Seventeen Trials of a Three-Helix Binder on a Greasy, Arginine-Edged Surface

Let's begin with the chemical problem. This site is mostly greasy, with aromatic and aliphatic side chains spread over strands, a loop and a helix, but positively charged arginines sit around that patch. A binder has to cover the grease with grease, and it also has to put something suitable beside the charges. The target is a DUF4157 domain-containing protein from Bacteroidales, and the binder is a small protein of three helices. All the structures and binding outcomes here were computed, not measured, and any of them may be mistaken.

Target sequence: MHIIGNKRIPFRGFQAINLFGIVFARRECLPLSAVTINHEKIHTQQMRELAFFPFYLLYVAEWMFKSIRRRSFRQGYLSISFEREAYANQEDLSYLEKRKRWGFVKYM
Starting binder sequence: QSEEEQYHEGLRRVYEISSGPARFLEKKAKGNPAAESLYRKLKAKLDRFRELVEDPDADPEEVGETLVAMIPYGMATSFEIIKAALQ

On the target, strand residues I4, L19, I22 and F24 formed one part of the greasy surface, with F20 in a loop beside them. Loop residues A51 and F52 led to F53, P54, Y56, L57 and V60 on a helix. In the starting model, binder helix 1 lay along the strands and reached F53, with E3 paired to R27 and E4 to R8. Helix 3 covered L19, F20 and the target's helix, while helix 2 added only L42, against F53.

1. The first trial was a single substitution, R13V, in helix 1. R13 hydrogen-bonded to the target's H2 and also lay against H2 and I22. The variant is predicted to bind more weakly, so the starting design stayed in place. V13 kept I22 but lost H2, while the binder's P60 gained contact with R8. A likely reason is that valine's side chain cannot hydrogen-bond.

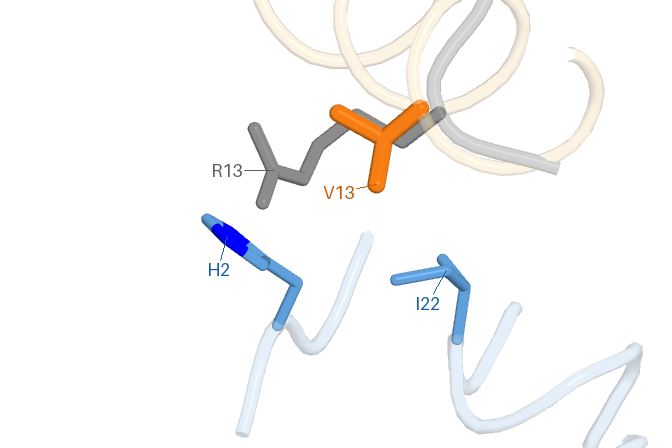
R13V beside the target's H2 and I22, with the old side chain in gray, the new one in orange and the target's residues in blue. Throughout, dashed lines are the polar contacts of just the one model drawn; the text follows the consensus of the predictions, so the two can differ.

2. The second trial joined Y7H/A22K/L42I/F79A. In the starting design, Y7 covered N6, R8 and F24, A22 only grazed F53, L42 rested on F53, and F79 on helix 3 sat against L57. The combination is predicted to bind much more weakly, and the starting design was kept. The model gave no reliable placement, so the new contacts can't be read. Losing the large aromatic F79 may have hurt, but four changes came together and none can be singled out.

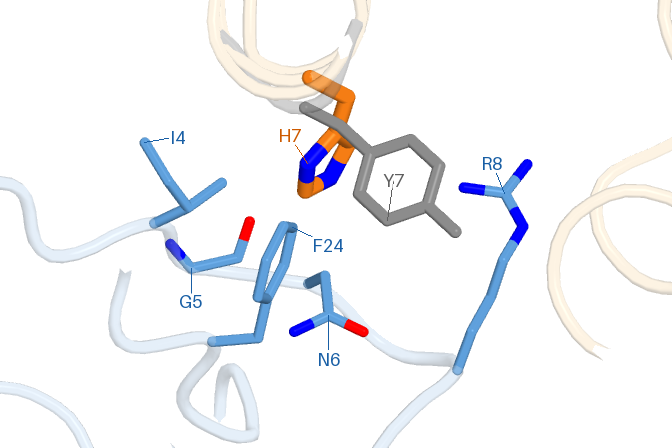
Y7H near the target's I4, G5, N6, R8 and F24, with the variant laid onto the earlier design's pose.

3. Next came E4Q/Y7W/G10V/G74N, again on the starting design. E4 held a salt bridge with R8, and Y7 covered N6, R8 and F24. G10 came close to I4, I22 and F24, and G74 to F53, both only lightly. This set, too, is predicted to bind much more weakly, and it was dropped. Once more there was no trustworthy pose. Both glycines gained bulk where the binder ran close to the target, so crowding is possible, though the trial can't separate that from the other changes.

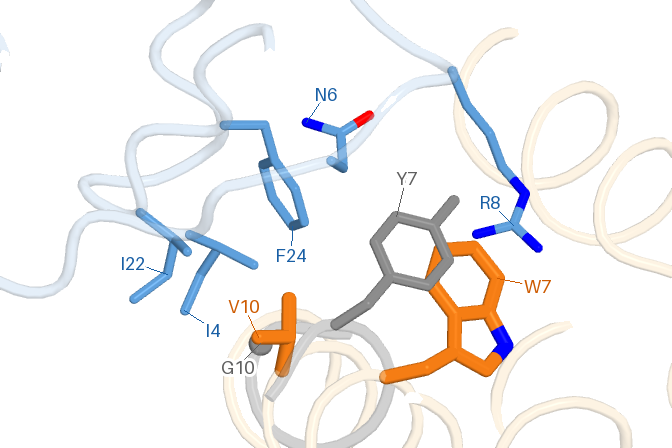
Y7W and G10V near the target's I4, N6, R8, I22 and F24, with the variant laid onto the earlier design's pose.

4. Trial four was M75D alone, on helix 3. M75 lay across Y56, L57 and V60. With aspartate there, the binder is predicted to bind much more weakly, so the starting design remained the best. D75 still touched Y56 and L57, and its side chain hydrogen-bonded to the backbone of L57, but V60 was lost, as was S78's contact with P54. The probable cause is a negative charge placed among greasy side chains.

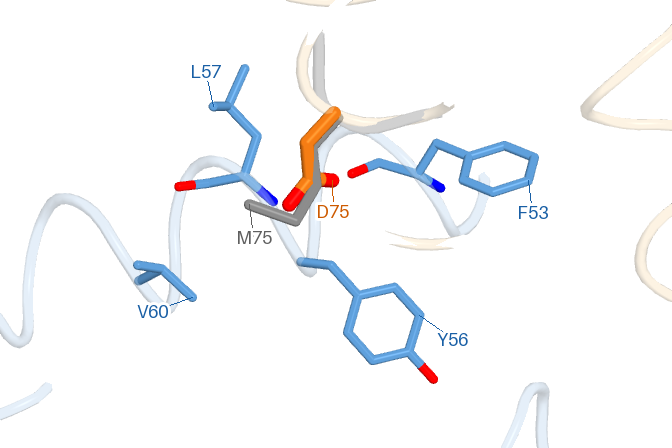
M75D beside the target's F53, Y56, L57 and V60.

5. The fifth trial combined E4K/Q6R/S18A/K83A. E4 paired with R8, Q6 skimmed I4, S18 sat on F20, and K83 had no steady contact with the target. Predicted binding was about as tight as before, and the starting design was retained. K4 made no steady contact, R6 still skimmed I4, A18 stayed on F20, and A83 touched nothing. E3 also lost G5. The E4–R8 salt bridge may matter less than it looks, unless another change in the set made up for its loss.

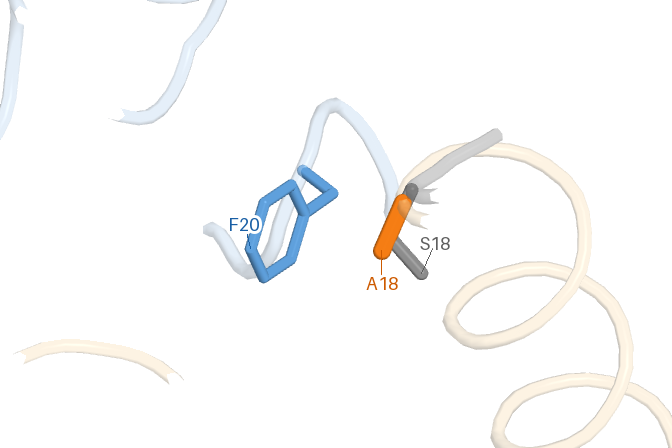
S18A against the target's F20.

6. Trial six was S18A/G64V/L67I/M70I, still on the starting design. S18 sat on F20, G64 had no steady contact, L67 lay on L19, and M70 only brushed F53. The combination is predicted to bind more tightly, and all four substitutions were carried forward. V64 now reached I9 and F11, I67 covered L19 and F20, I70 settled on F53, and A18 kept F20. P60 gained R8, while S78 lost P54. The extra greasy contact is a reasonable explanation, but the trial doesn't show how the four shared the gain.

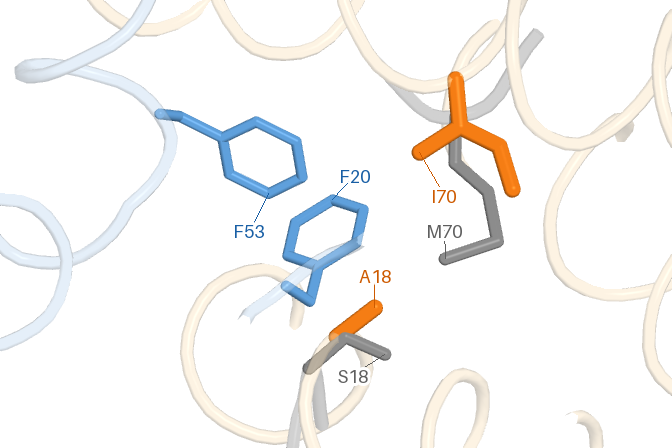
S18A and M70I beside the target's F20 and F53.

7. On that new best design, the seventh trial made I17W/L25F/I70L/M75V. I17 touched F20, I22 and F52, L25 and I70 both lay on F53, and M75 spanned Y56, L57 and V60. The variant is predicted to bind much more weakly and was set aside. W17 lost F20, L70 moved from F53 to F20, V75 lost V60, and F25 stayed on F53. P21 lost F52, R13 came close to the like-charged R48, and the backbone of P56 hydrogen-bonded to R8. The larger tryptophan may have fitted poorly, though that remains one suspect among four.

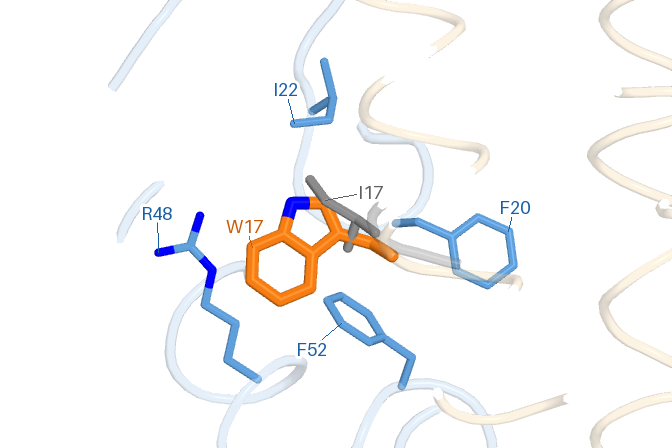
I17W near the target's F20, I22, R48 and F52.

8. Trial eight was L11W/A22Q/V64N/G74A. L11 lay on F24, A22 and G74 lightly touched F53, and V64 covered I9 and F11. Predicted binding strength hardly moved, so the best design so far was unchanged. W11 spread over I9, L19 and F24. N64's side chain hydrogen-bonded to the backbone of R8 and F11 and also lay against I9, P10 and F11. A74 rested on F53, Q22 had no steady contact, and S78 gained L57. Against that, E3 lost N6, Y7 lost I9 and V14 lost L19. The gains and losses may simply have offset each other.

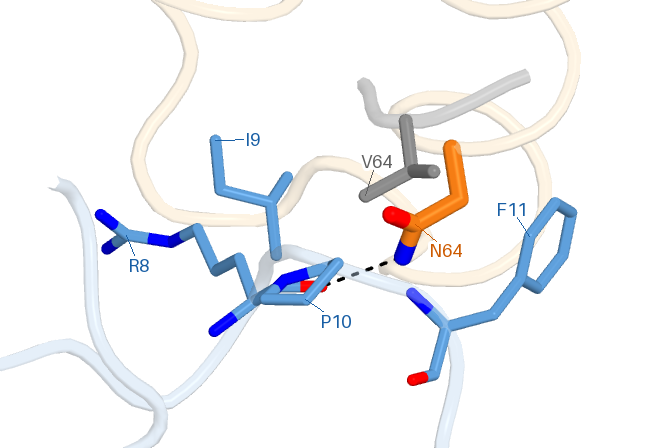
V64N beside the target's R8, I9, P10 and F11, with the old binder laid onto the new pose.

9. The ninth trial isolated V14A in helix 1. V14 touched L19, I22 and F24. The smaller side chain left predicted binding about level, and V14 was kept. A14 held only I22. Elsewhere, I70 gained F20, V64 lost I9 and I71 lost F20. Neighboring greasy side chains may have covered for the missing bulk.

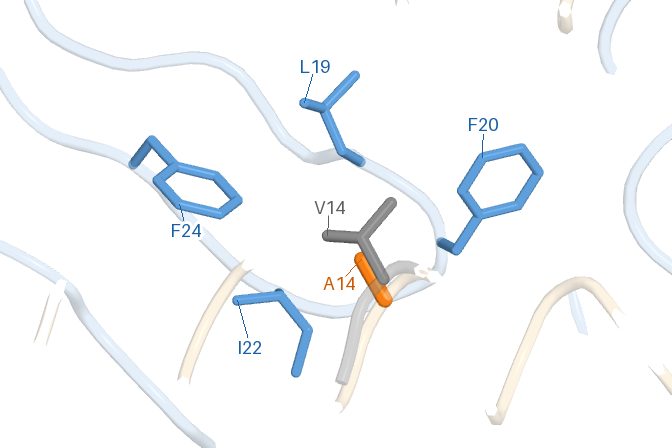
V14A near the target's L19, F20, I22 and F24.

10. Trial ten joined E3P/Y7I/P60L/I71S. E3 paired with R27 and touched G5 and N6. Y7 covered N6, R8, I9 and F24, P60 lay on R8, and I71 sat on F20 and Y56. The set is predicted to bind much more weakly, and none of it was carried forward. P3 merely grazed R27, I7 kept only N6, S71 kept only Y56, and L60 stayed on R8. Proline has no charge to pair with an arginine, which may be part of the loss, but the trial can't assign shares.

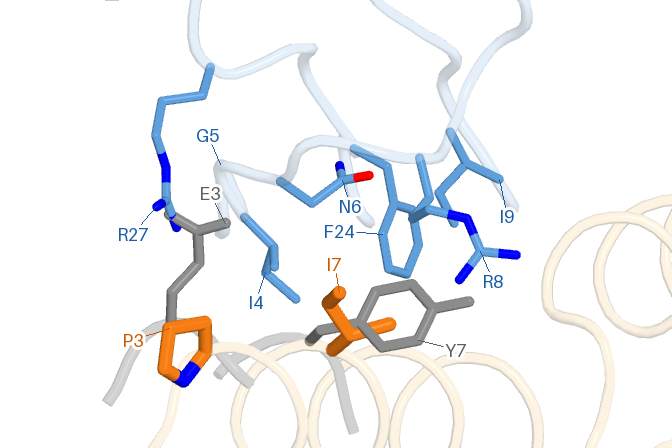
Y7I and E3P near the target's I4, G5, N6, R8, I9, F24 and R27.

11. The eleventh trial was P21S alone, toward the end of helix 1. P21 rested on F52 and F53. With serine there, the design is predicted to bind more tightly, and S21 joined the best design so far. S21 kept both phenylalanines, and its side chain hydrogen-bonded to the backbone of A51 and F53. S78 regained P54, while V64 lost I9. The likely benefit is a small polar group that can hydrogen-bond where proline's side chain could not.

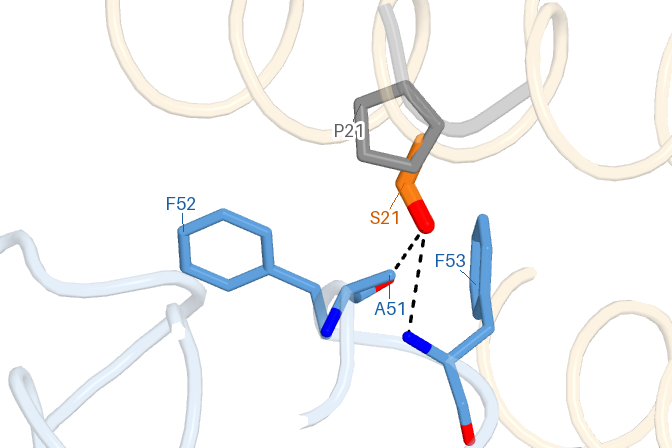
P21S beside the target's A51, F52 and F53.

12. Trial twelve built Y7V/L11V/I17L/L25Y on the updated best design. Y7 covered N6, R8, I9 and F24, L11 lay on F24, I17 touched F20, I22 and F52, and L25 sat on F53. The result is predicted to bind much more weakly, so it was rejected. V7 kept N6 and gained I4 but lost R8, I9 and F24, whereas V11, L17 and Y25 kept their predecessors' contacts. R13 gained H2 and S78 lost P54. The loss of tyrosine's broad aromatic surface is the clearest change, though not a proven cause.

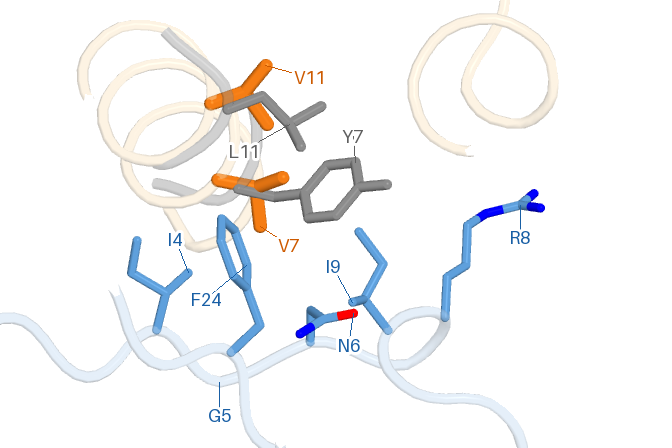
Y7V and L11V near the target's I4, G5, N6, R8, I9 and F24.

13. Trial thirteen was K45A, on helix 2. K45 had no steady contact with the target. Predicted binding stayed about the same, and K45 was kept. A45 made no steady contact either, although V64 gained F11. A position away from the interface would be expected to have little direct effect.

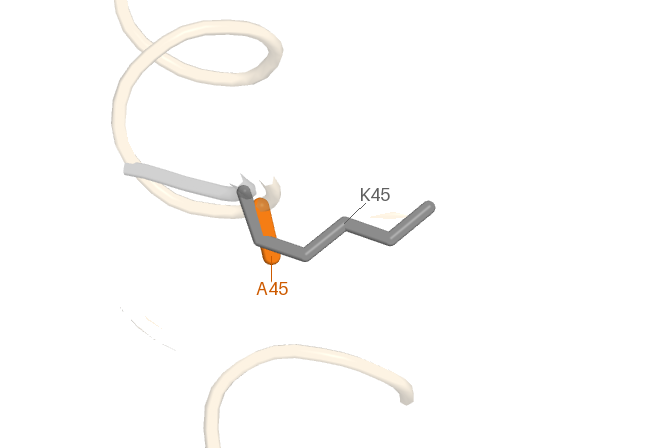
K45A, with no target residue close enough to be drawn.

14. The fourteenth trial was L11I/V14A/S78N/F79Y. L11 lay on F24, V14 on L19, I22 and F24, S78 on P54, and F79 on L57. This variant is predicted to bind more weakly, and the best design so far held. I11 lost F24 and only skimmed I4, and A14 kept just I22. N78 added L57 to P54, and Y79 stayed on L57. Y7 gained I4, E9 gained H2, and E61 formed a salt bridge with R8. However, E4 lost its bridge to R8, and E3 lost G5 and N6. Reduced greasy cover over F24 may have contributed, but the four substitutions remain tangled.

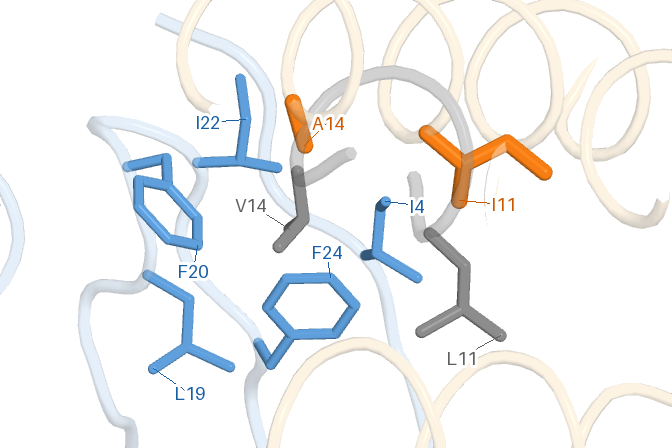
V14A and L11I near the target's I4, L19, F20, I22 and F24.

15. Trial fifteen was I17T alone. I17 touched F20, I22 and F52. Predicted binding was essentially unchanged, and I17 stayed. T17 kept F20 and F52 but lost I22. Threonine is smaller and more polar, yet it still has some greasy surface, which may have been enough here.

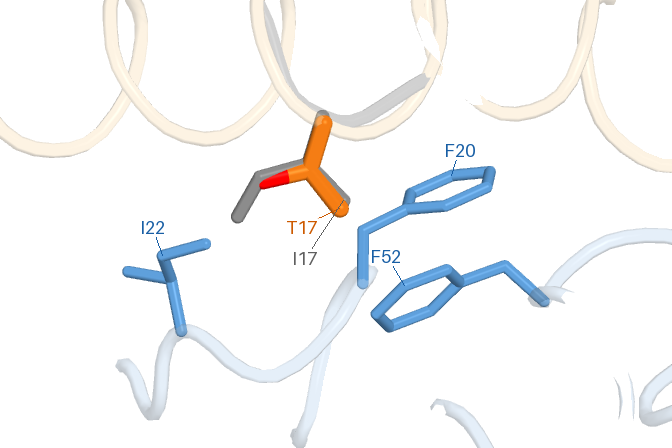
I17T beside the target's F20, I22 and F52.

16. Trial sixteen was R50K, on helix 2. R50 had no steady contact with the target. The prediction again came out about even, and R50 was retained. K50 also made no steady contact, although I67 lost L19. The swap kept the positive charge, so a small effect is unsurprising.

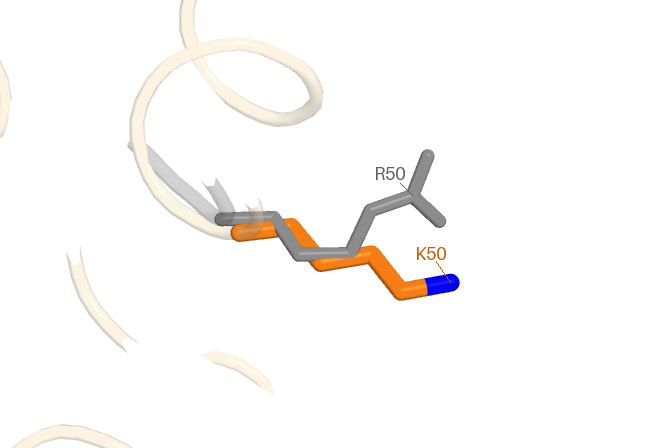
R50K, with no target residue close enough to be drawn.

17. The last trial was F24Y, on the binder's own F24 in helix 1. That side chain lay on the target's A51. Predicted binding was about equal, so F24 was kept. Y24 lost steady contact with A51, which suggests that this touch contributed little.

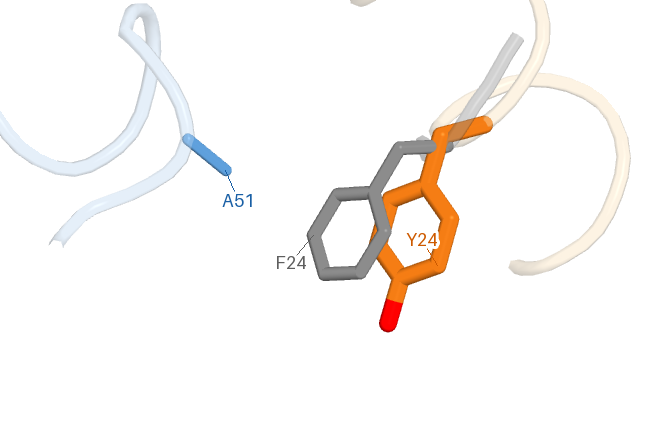
The binder substitution F24Y beside the target's A51.

The overall best was therefore the design from trial eleven: the starting binder with S18A/G64V/L67I/M70I/P21S. It is predicted to bind far more tightly than the starting design, through a confidently modelled interface.

Final binder sequence: QSEEEQYHEGLRRVYEIASGSARFLEKKAKGNPAAESLYRKLKAKLDRFRELVEDPDADPEEVVETIVAIIPYGMATSFEIIKAALQ

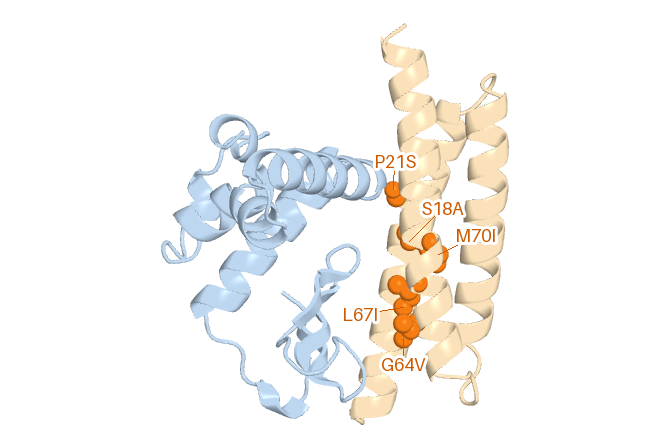
The whole final complex, with the target in pale blue, the binder in pale orange and the side chains that differ from the start shown as orange spheres.

So what does this target want from a binder? The predictions favor a mostly greasy face from helices 1 and 3, with polar groups in a few chosen places.

Position 75 calls for a greasy side chain over Y56, L57 and V60. Methionine served there, and aspartate alone was strongly disfavored. Position 21 favors a small side chain that can hydrogen-bond to the loop's backbone and still touch F52 and F53. At position 13, arginine was favored over valine in the starting design. Its contact with H2 was gone from the final model, though, so that hydrogen bond may not be the whole story.

Greasy residues at 64, 67 and 70, with alanine at 18, were favored as a group. Their separate contributions are unknown, and asparagine at 64 was tolerated in a mixed set. Tyrosine at position 7 looks valuable, since every set that replaced it was predicted to bind much more weakly, but it was never tested alone. Glutamate at position 3 suits R27 by charge, with the same caution. The case for glutamate at 4 is weaker, because a set containing lysine there broke even.

Some positions had room to move: alanine at 14 and threonine at 17 each held level alone. What the predictions advise against most clearly is a negative charge on the greasy helix surface. They also give reason for care with bulkier side chains at tight spots and with changing several contact residues at once, which can hide the one that matters.